Scientist: The target is a PilZ domain-containing protein from Polyangiaceae: MSEKRRHPRRVVRLAVAFQVGDGPRIDAFSRDLSIGGMFIVTDKPAPFNATVNLYMQLPGVKHEVTVKATVRWMEPDGMGVQFGLMGARETHALTQLLTGAPLSIR

The starting antibody Fv, numbered sequentially along each chain, is: VH: EVQLVQSGAEVKKPGSSVKVSCKASGGTFSDYSISWVRQAPGQGLEWMGGIIPSSGTTNYAQKFQGRVTITADESTSTAYMELSSLRSEDTAVYYCARGKRPRFSFISWGQGTLVTVSS VL: NFMLTQPHSVSESPGKTVTISCTRSSGGFYQTFLYWYQQRPGSAPTTVIYRFSNRPSGVPDRFSGSIDSSSNSASLTISGLKTEDEADYYCQSYDIDNKTSVFGGGTKLTVL

In silico complex, binder last:
């Protein structure tokens, strides 16, 4: 059941919205995140292996960031997603959020 | 488009209660969060509390805890706010406001309901 | 558990640009979304910015929202001011820890 992680996740509460295809944007929050992905707390998870668009604001990035991600695991209170391609600015911004945040045990 | 239509103005005596309704039309009610926001004459906006109608989950501002009760009826797409033990400083316009769950942030607003508390 | 601070009033001439600030006392704006509301005298509020910088349908593109993470503040900028922009403006954010909503104190915009 546990995914083999390349990047440790840290507890960061980040406001996000996600969208499957042309469906509605669904507001949510992260429980934890890493450079490579996040766990999204929601009672409306996308299906396993679905592609979603993530919308979020990151430090040092002036406008809302859109990132494609894939649902990789499910828990009763949400879904874990793996980020697709991200630019260097967005990756740097995520690193800043993670600095000093506690490690996630999940 | 989601429209929020509130019940009409009320005149109340101190110590009584008031119950204001907010009927939503359009959209999917189970996707909503509904909040109540009041505005005393000449003052700013003040969040009182909110509800997620699909789960019945409520949260209240500490100032109103114990005096405010927020409910929703999903079958009629209507939310209610009841404020008890009214005082003259409760004279205000009471707005309902809709956002997307799970947050109490607002995309659309009702027209407002004036509640006047006087002896 | 945070507060949002706005200037009490701002004024500017038609055709000019005004910026209304909203400063968060603790935590970062990226932890939750930030909204801006316009309230004309005698009217219900309307949403002019949602999720930091997005405009609802019908809101002119001369309204823009931005965030400065280094000062932990957000700004509503209105360019090409029109007399119809004269209103009170409120910022608002969600407090995820307490599950409550927080408004700024509001800013009265006067268009001279």
């Amino acid at each position: 059941m546990s995914e083999k992680r390349r990047h440790p996740r840290r507890v960061v509460r980040l406001a996000v919205a996600f969208q499957v295809g042309d469906g509605p944007r669904i507001d949510a929050f992260s429980r934890d995140l890493s450079i490579g992905g996040m766990f999204i707390v929601t009672d409306k998870p996308a299906p396993f292996n679905a592609t979603v668009n993530l919308y979020m604001q990151l430090p040092g990035v002036k406008h809302e960031v859109t990132v494609k991600a894939t649902v990789r695991w499910m828990e009763p209170d949400g879904m874990g997603v793996q980020f697709g391609l991200m630019g260097a600015r967005e990756t740097h911004a995520l690193t800043q959020l993670l600095t000093g945040a506690p490690l996630s045990i999940r | 488009e989601v429209q929020l239509v509130q019940s009409g103005a009320e005149v109340k005596k101190p110590g009584s209660s008031v119950k204001v309704s907010c009927k939503a039309s359009g959209g999917t009610f189970s996707d909503y969060s509904i909040s109540w926001v009041r505005q005393a004459p000449g003052q700013g906006l003040e969040w009182m509390g909110g509800i997620i109608p699909s789960s019945g989950t409520t949260n209240y501002a500490q100032k109103f805890q114990g005096r405010v009760t927020i409910t929703a009826d999903e079958s009629t797409s209507t939310a209610y706010m009841e404020l008890s033990s009214l005082r003259s400083e409760d004279t205000a316009v009471y707005y309902c406001a809709r956002g997307k769950r799970p947050r109490f942030s607002f995309i659309s607003w009702g027209q407002g309901t004036l509640v006047t508390v006087s002896s | 558990n945070f507060m949002l601070t706005q200037p009490h009033s701002v004024s500017e001439s038609p055709g000019k640009t005004v910026t209304i600030s909203c400063t968060r006392s603790s935590g970062g704006f990226y932890q939750t979304f930030l909204y801006w509301y316009q309230q004309r005298p005698g009217s219900a509020p309307t949403t002019v910015i949602y999720r930091f910088s997005n405009r609802p349908s019908g809101v002119p593109d001369r309204f823009s929202g931005s965030i400065d993470s280094s000062s932990n503040s957000a700004s509503l900028t209105i360019s090409g001011l029109k007399t119809e922009d004269e209103a009170d403006y409120y910022c608002q954010s969600y407090d995820i820890d307490n599950k409550t909503s927080v408004f700024g104190g509001g800013t009265k915009l006067t268009v001279l």

All structures and binding outcomes here are predicted rather than measured.

What happens on changing light phenylalanine 33 to leucine and light isoleucine 96 to leucine?

Colleague: Predicted affinity decreases sharply. In the parent sequence, light Phe33 rests on target Ala15, Val16 and Asp27, and light Ile96 on target Arg13 and Phe29. The variant cannot be placed reliably, so leucine may fit poorly at either site.

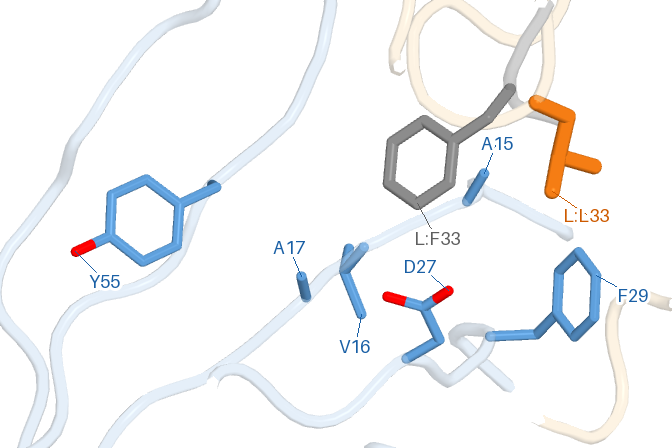
Light phenylalanine 33 to leucine is overlaid on the parent pose, with the old side chain gray, the new orange, and target residues including Ala15, Val16 and Asp27 blue. Each close-up shows one of several predicted models, with close polar atoms joined by dashes; the text counts only contacts that most of the models share.

Scientist: What about heavy arginine 101 to phenylalanine with heavy arginine 103 to lysine?

Colleague: Predicted affinity is much lower, and the binding mode is uncertain. Heavy Arg101 and Arg103 originally form salt bridges with target Asp43 and Asp27, respectively. Lysine retains a positive charge and phenylalanine does not, but their effects cannot be separated.

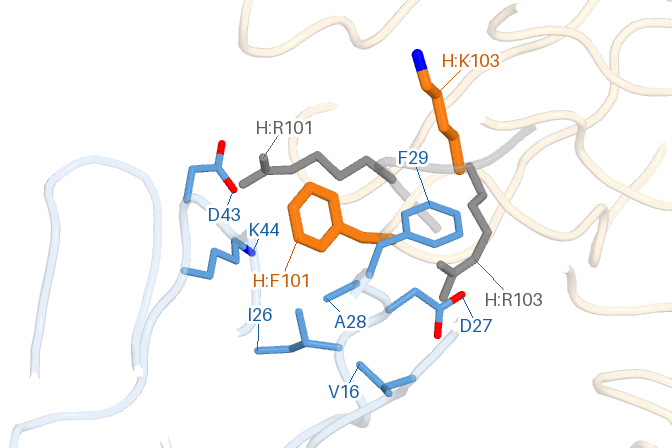
Heavy arginine 101 to phenylalanine and arginine 103 to lysine are overlaid on the parent pose near target Asp27 and Asp43.

Scientist: And heavy lysine 100 to glutamate with heavy phenylalanine 106 to isoleucine?

Colleague: Predicted affinity increases greatly, making this the parent sequence. Heavy Lys100 hydrogen-bonds to the target Arg25 backbone, whereas glutamate sits near the similarly charged target Asp27. Light Tyr35 gains a hydrogen bond to that aspartate, and heavy Arg103 leaves target Ala28. Neither residue at heavy 106 makes steady target contact. These contacts do not readily explain so large a gain.

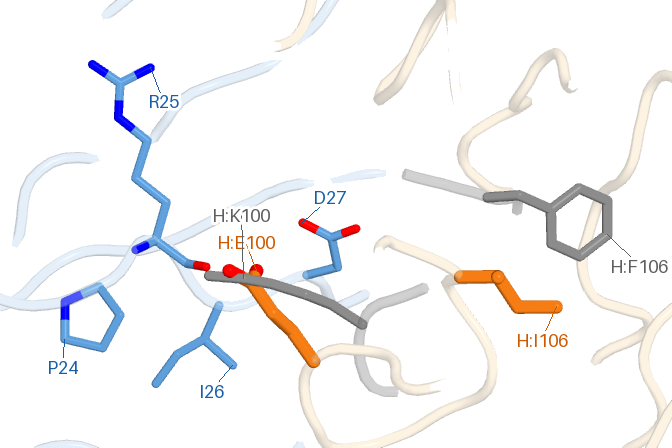
Heavy lysine 100 to glutamate and phenylalanine 106 to isoleucine appear with target Arg25 and Asp27.

Scientist: How does heavy arginine 103 to threonine fare with light serine 101 to valine?

Colleague: The pair is predicted to be beneficial and is carried forward. Heavy Arg103 no longer has a steady partner, while the shorter threonine hydrogen-bonds to target Asp27 and lies against Phe29. Heavy Arg101 gains a backbone bond to target Asp27, though some polar contacts elsewhere disappear. Light 101 makes no lasting target contact either way, but could contribute indirectly.

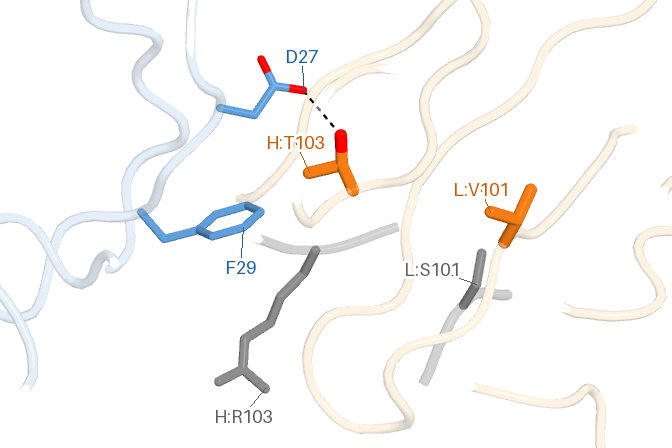
Heavy arginine 103 to threonine and light serine 101 to valine appear with target Asp27 and Phe29.

Scientist: What does heavy arginine 101 to alanine do?

Colleague: It is predicted to be strongly deleterious. Arginine pairs with target Asp43, lies along Lys44 and bonds backbone to backbone with Asp27. Alanine merely grazes that lysine. Arginine's reach and charge probably outweigh any repulsion from it.

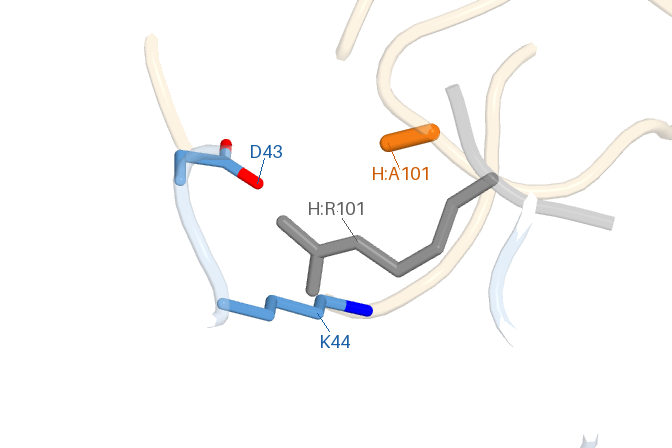
Heavy arginine 101 to alanine is shown beside target Asp43 and Lys44.

Scientist: And heavy aspartate 31 to isoleucine?

Colleague: Predicted affinity decreases. Both residues touch target Pro24, and light Phe33 adds contact with target Phe29, so the contacts leave the decline unexplained.

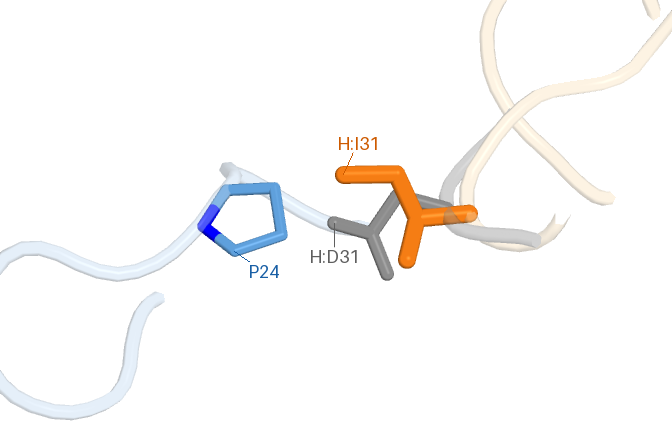
Heavy aspartate 31 to isoleucine is shown beside target Pro24.

Scientist: What about heavy arginine 101 to glutamate with light arginine 51 to methionine?

Colleague: Predicted affinity is far lower, with no dependable model of the complex. Glutamate would likely repel target Asp43, and methionine cannot reproduce the salt bridge from light Arg51 to target Glu64. Either could matter.

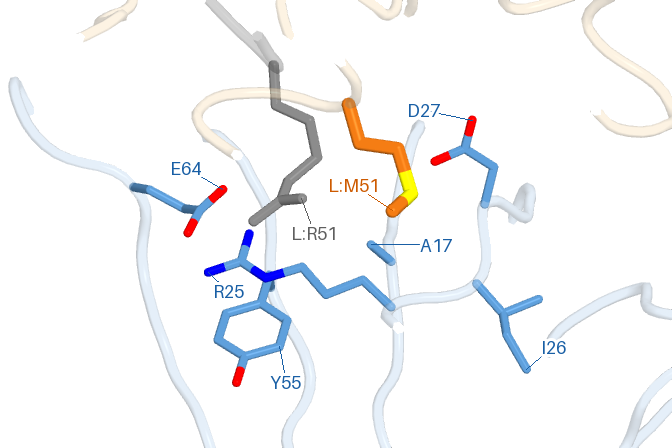
Light arginine 51 to methionine appears with target Ala17, Arg25 and Glu64.

Scientist: How does heavy proline 102 to glutamine compare?

Colleague: Predicted affinity is higher, and the mutation joins the parent sequence. Proline leans on target Asp27, while glutamine hydrogen-bonds to target Thr42 and the Asp43 backbone. Its amide seems suited to this polar loop. Nearby, heavy Glu100 gains a hydrogen bond to the target Asp27 backbone, as heavy Arg101 and Thr103 lose their bonds to that residue.

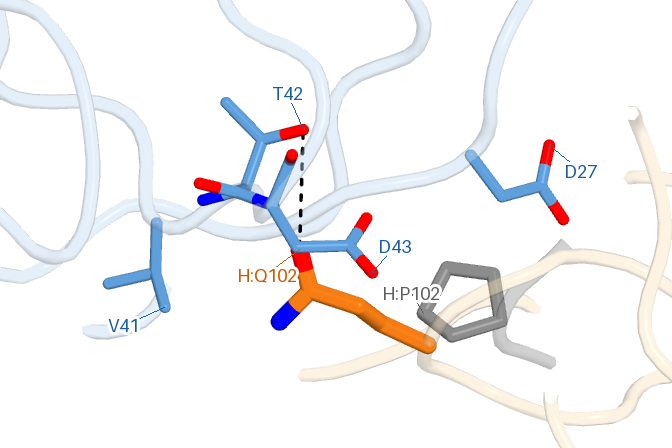
Heavy proline 102 to glutamine appears with target Asp27, Thr42 and Asp43.

Scientist: And heavy serine 105 to aspartate with light tyrosine 94 to histidine?

Colleague: Predicted affinity decreases steeply, and the variant has no reliable placement. Heavy Ser105 only brushes target Asp27, as light Tyr94 does target Phe29. Another acid near the aspartate, or a more polar ring near the phenylalanine, may be costly.

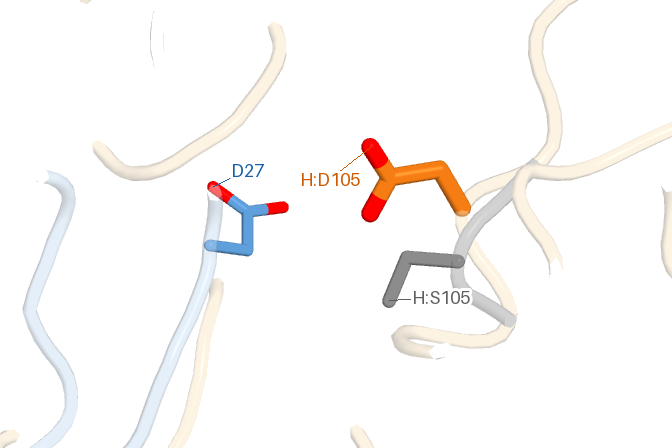
Heavy serine 105 to aspartate is shown beside target Asp27.

Scientist: What follows from light phenylalanine 33 to valine with light isoleucine 96 to valine?

Colleague: Together they are predicted to be highly deleterious. Light Phe33 covers target Ala15, Val16, Ala17 and Asp27, whereas valine scarcely reaches Ala15. Light Val96 keeps target Arg13 but loses Phe29. Alongside the leucine variant, this suggests that size and shape matter beyond hydrophobicity.

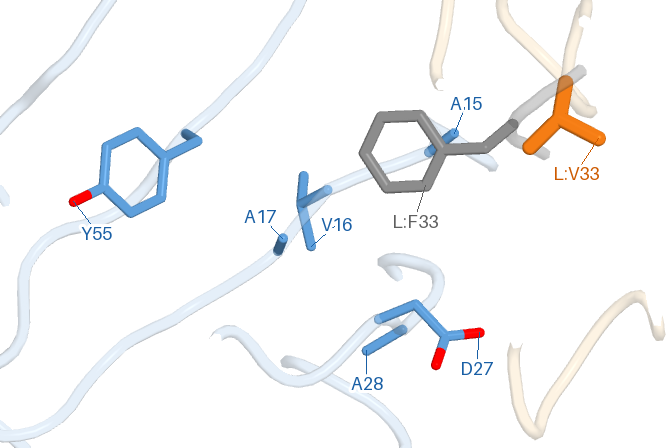
Light phenylalanine 33 to valine appears with target Ala15, Val16, Ala17 and Asp27.

Scientist: And light glutamine 31 to tyrosine with light serine 53 to aspartate?

Colleague: Predicted affinity is much lower. Light Gln31 lies against target Arg13 and shares a backbone hydrogen bond with Ala15, while light Ser53 has no steady partner. A bulky ring might disturb that pairing, but the variant's pose is too uncertain to tell.

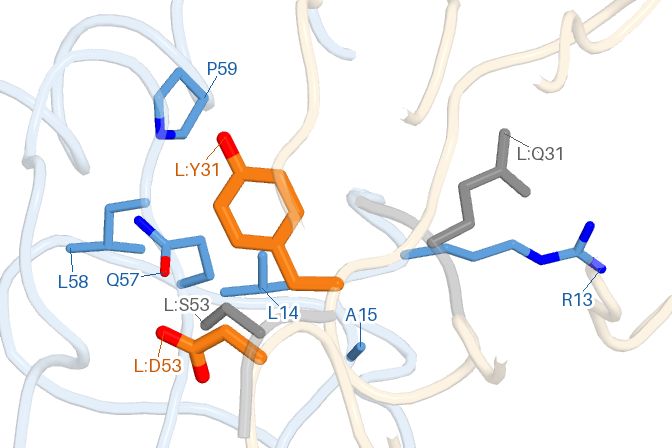
Light glutamine 31 to tyrosine and serine 53 to aspartate are overlaid on the parent pose near target Arg13, Ala15 and Gln57.

Scientist: What about heavy glutamine 102 to isoleucine?

Colleague: That mutation is predicted to be deleterious. Isoleucine still touches target Thr42 and Asp43 and adds Phe29, but loses glutamine's hydrogen bonds. Extra packing apparently does not compensate.

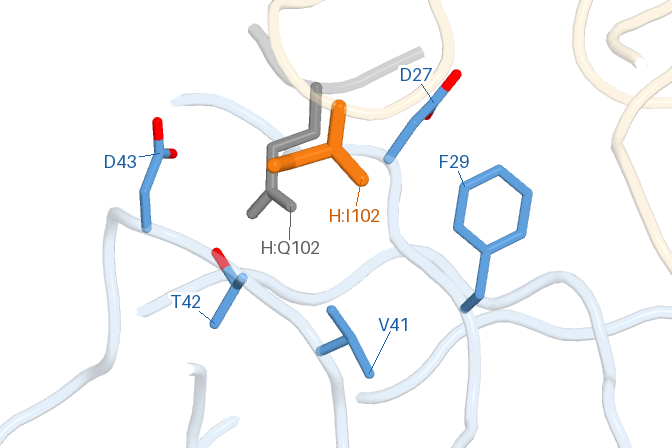
Heavy glutamine 102 to isoleucine appears with target Phe29, Thr42 and Asp43.

Scientist: How does light phenylalanine 29 to isoleucine fare?

Colleague: Predicted affinity increases, and this becomes the parent sequence. Neither residue contacts the target steadily. However, light Tyr30 shifts from target Gln57 and Leu58 onto Leu14 and Leu97, and light framework residue Ile67 meets target Gln57. The mutation may act by reshaping its loop.

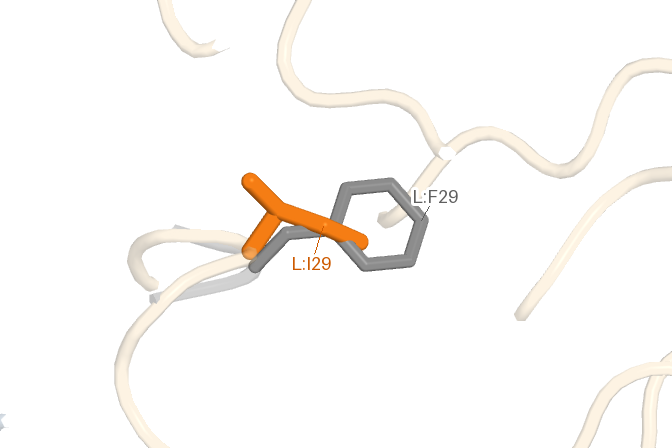
Light phenylalanine 29 to isoleucine is shown with no target residue near enough to draw.

Scientist: And light threonine 32 to glycine?

Colleague: Predicted affinity is lower. Threonine skims target Ala15 and Phe29, and glycine only the former. Heavy Thr103 also loses contact with target Phe29. Glycine may loosen the loop as well as removing a little packing.

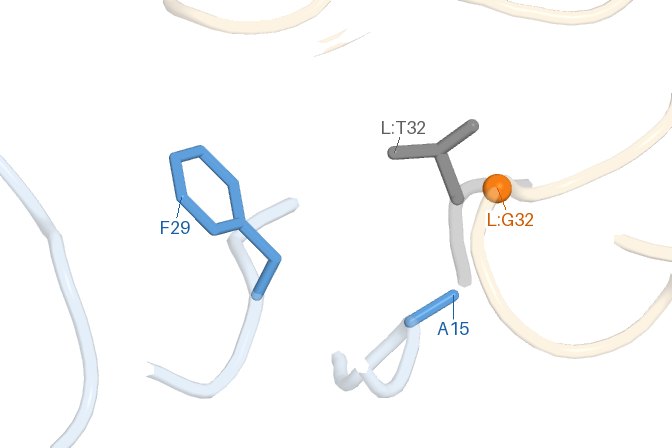
Light threonine 32 to glycine is shown beside target Ala15 and Phe29.

Scientist: What does light tyrosine 30 to arginine do?

Colleague: It is predicted to be roughly neutral, so tyrosine stays. Arginine keeps the backbone bond to target Ala15 and contact with Pro59, trading packing on Leu14 and Leu97 for a hydrogen bond to the Gln57 backbone. The exchanges seem to balance.

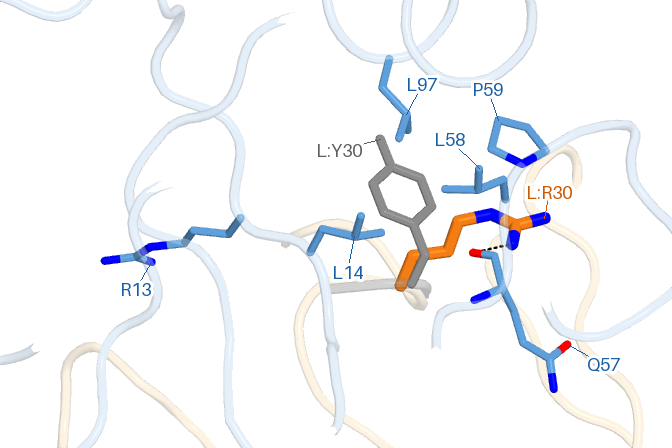
Light tyrosine 30 to arginine appears with target Leu14, Gln57, Pro59 and Leu97.

Scientist: Which variant is best overall?

Colleague: The one combining heavy Glu100, Gln102, Thr103 and Ile106 with light Ile29 and Val101. Its predicted affinity is far higher than the starting antibody's, and its interface is modelled with confidence. Its sequence is: VH: EVQLVQSGAEVKKPGSSVKVSCKASGGTFSDYSISWVRQAPGQGLEWMGGIIPSSGTTNYAQKFQGRVTITADESTSTAYMELSSLRSEDTAVYYCARGERQTFSIISWGQGTLVTVSS VL: NFMLTQPHSVSESPGKTVTISCTRSSGGIYQTFLYWYQQRPGSAPTTVIYRFSNRPSGVPDRFSGSIDSSSNSASLTISGLKTEDEADYYCQSYDIDNKTVVFGGGTKLTVL

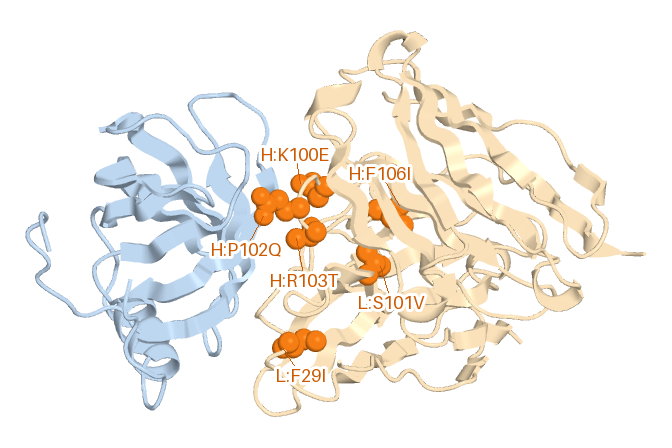
The whole final complex shows the target in pale blue and the binder in pale orange, with side chains that differ from the start as orange spheres.

Scientist: What does this target want from a binder?

Colleague: On the heavy chain, the predictions favor polar contacts: arginine at 101 to pair with target Asp43, and a hydrogen-bonding glutamine at 102 beside target Thr42 and Asp43. Heavy Glu100 and Thr103 sit against target Asp27 and Phe29, though each is supported only as part of a pair of mutations.

On the light chain, they favor shaped hydrophobic packing, with an aromatic ring at 33 over target Ala15 to Ala17 and isoleucine at 96 against target Arg13 and Phe29, again judged together. Light 30 and 31 bond to target Ala15 through their backbones, with tyrosine or arginine tolerated at 30 and isoleucine preferred at neighboring 29. Light Tyr35 and Arg51 supply polar partners for target Asp27.

The predictions argue against removing heavy Arg101, placing isoleucine at heavy 31 or 102, putting glycine at light 32, or replacing light 33 and 96 together with leucines or valines.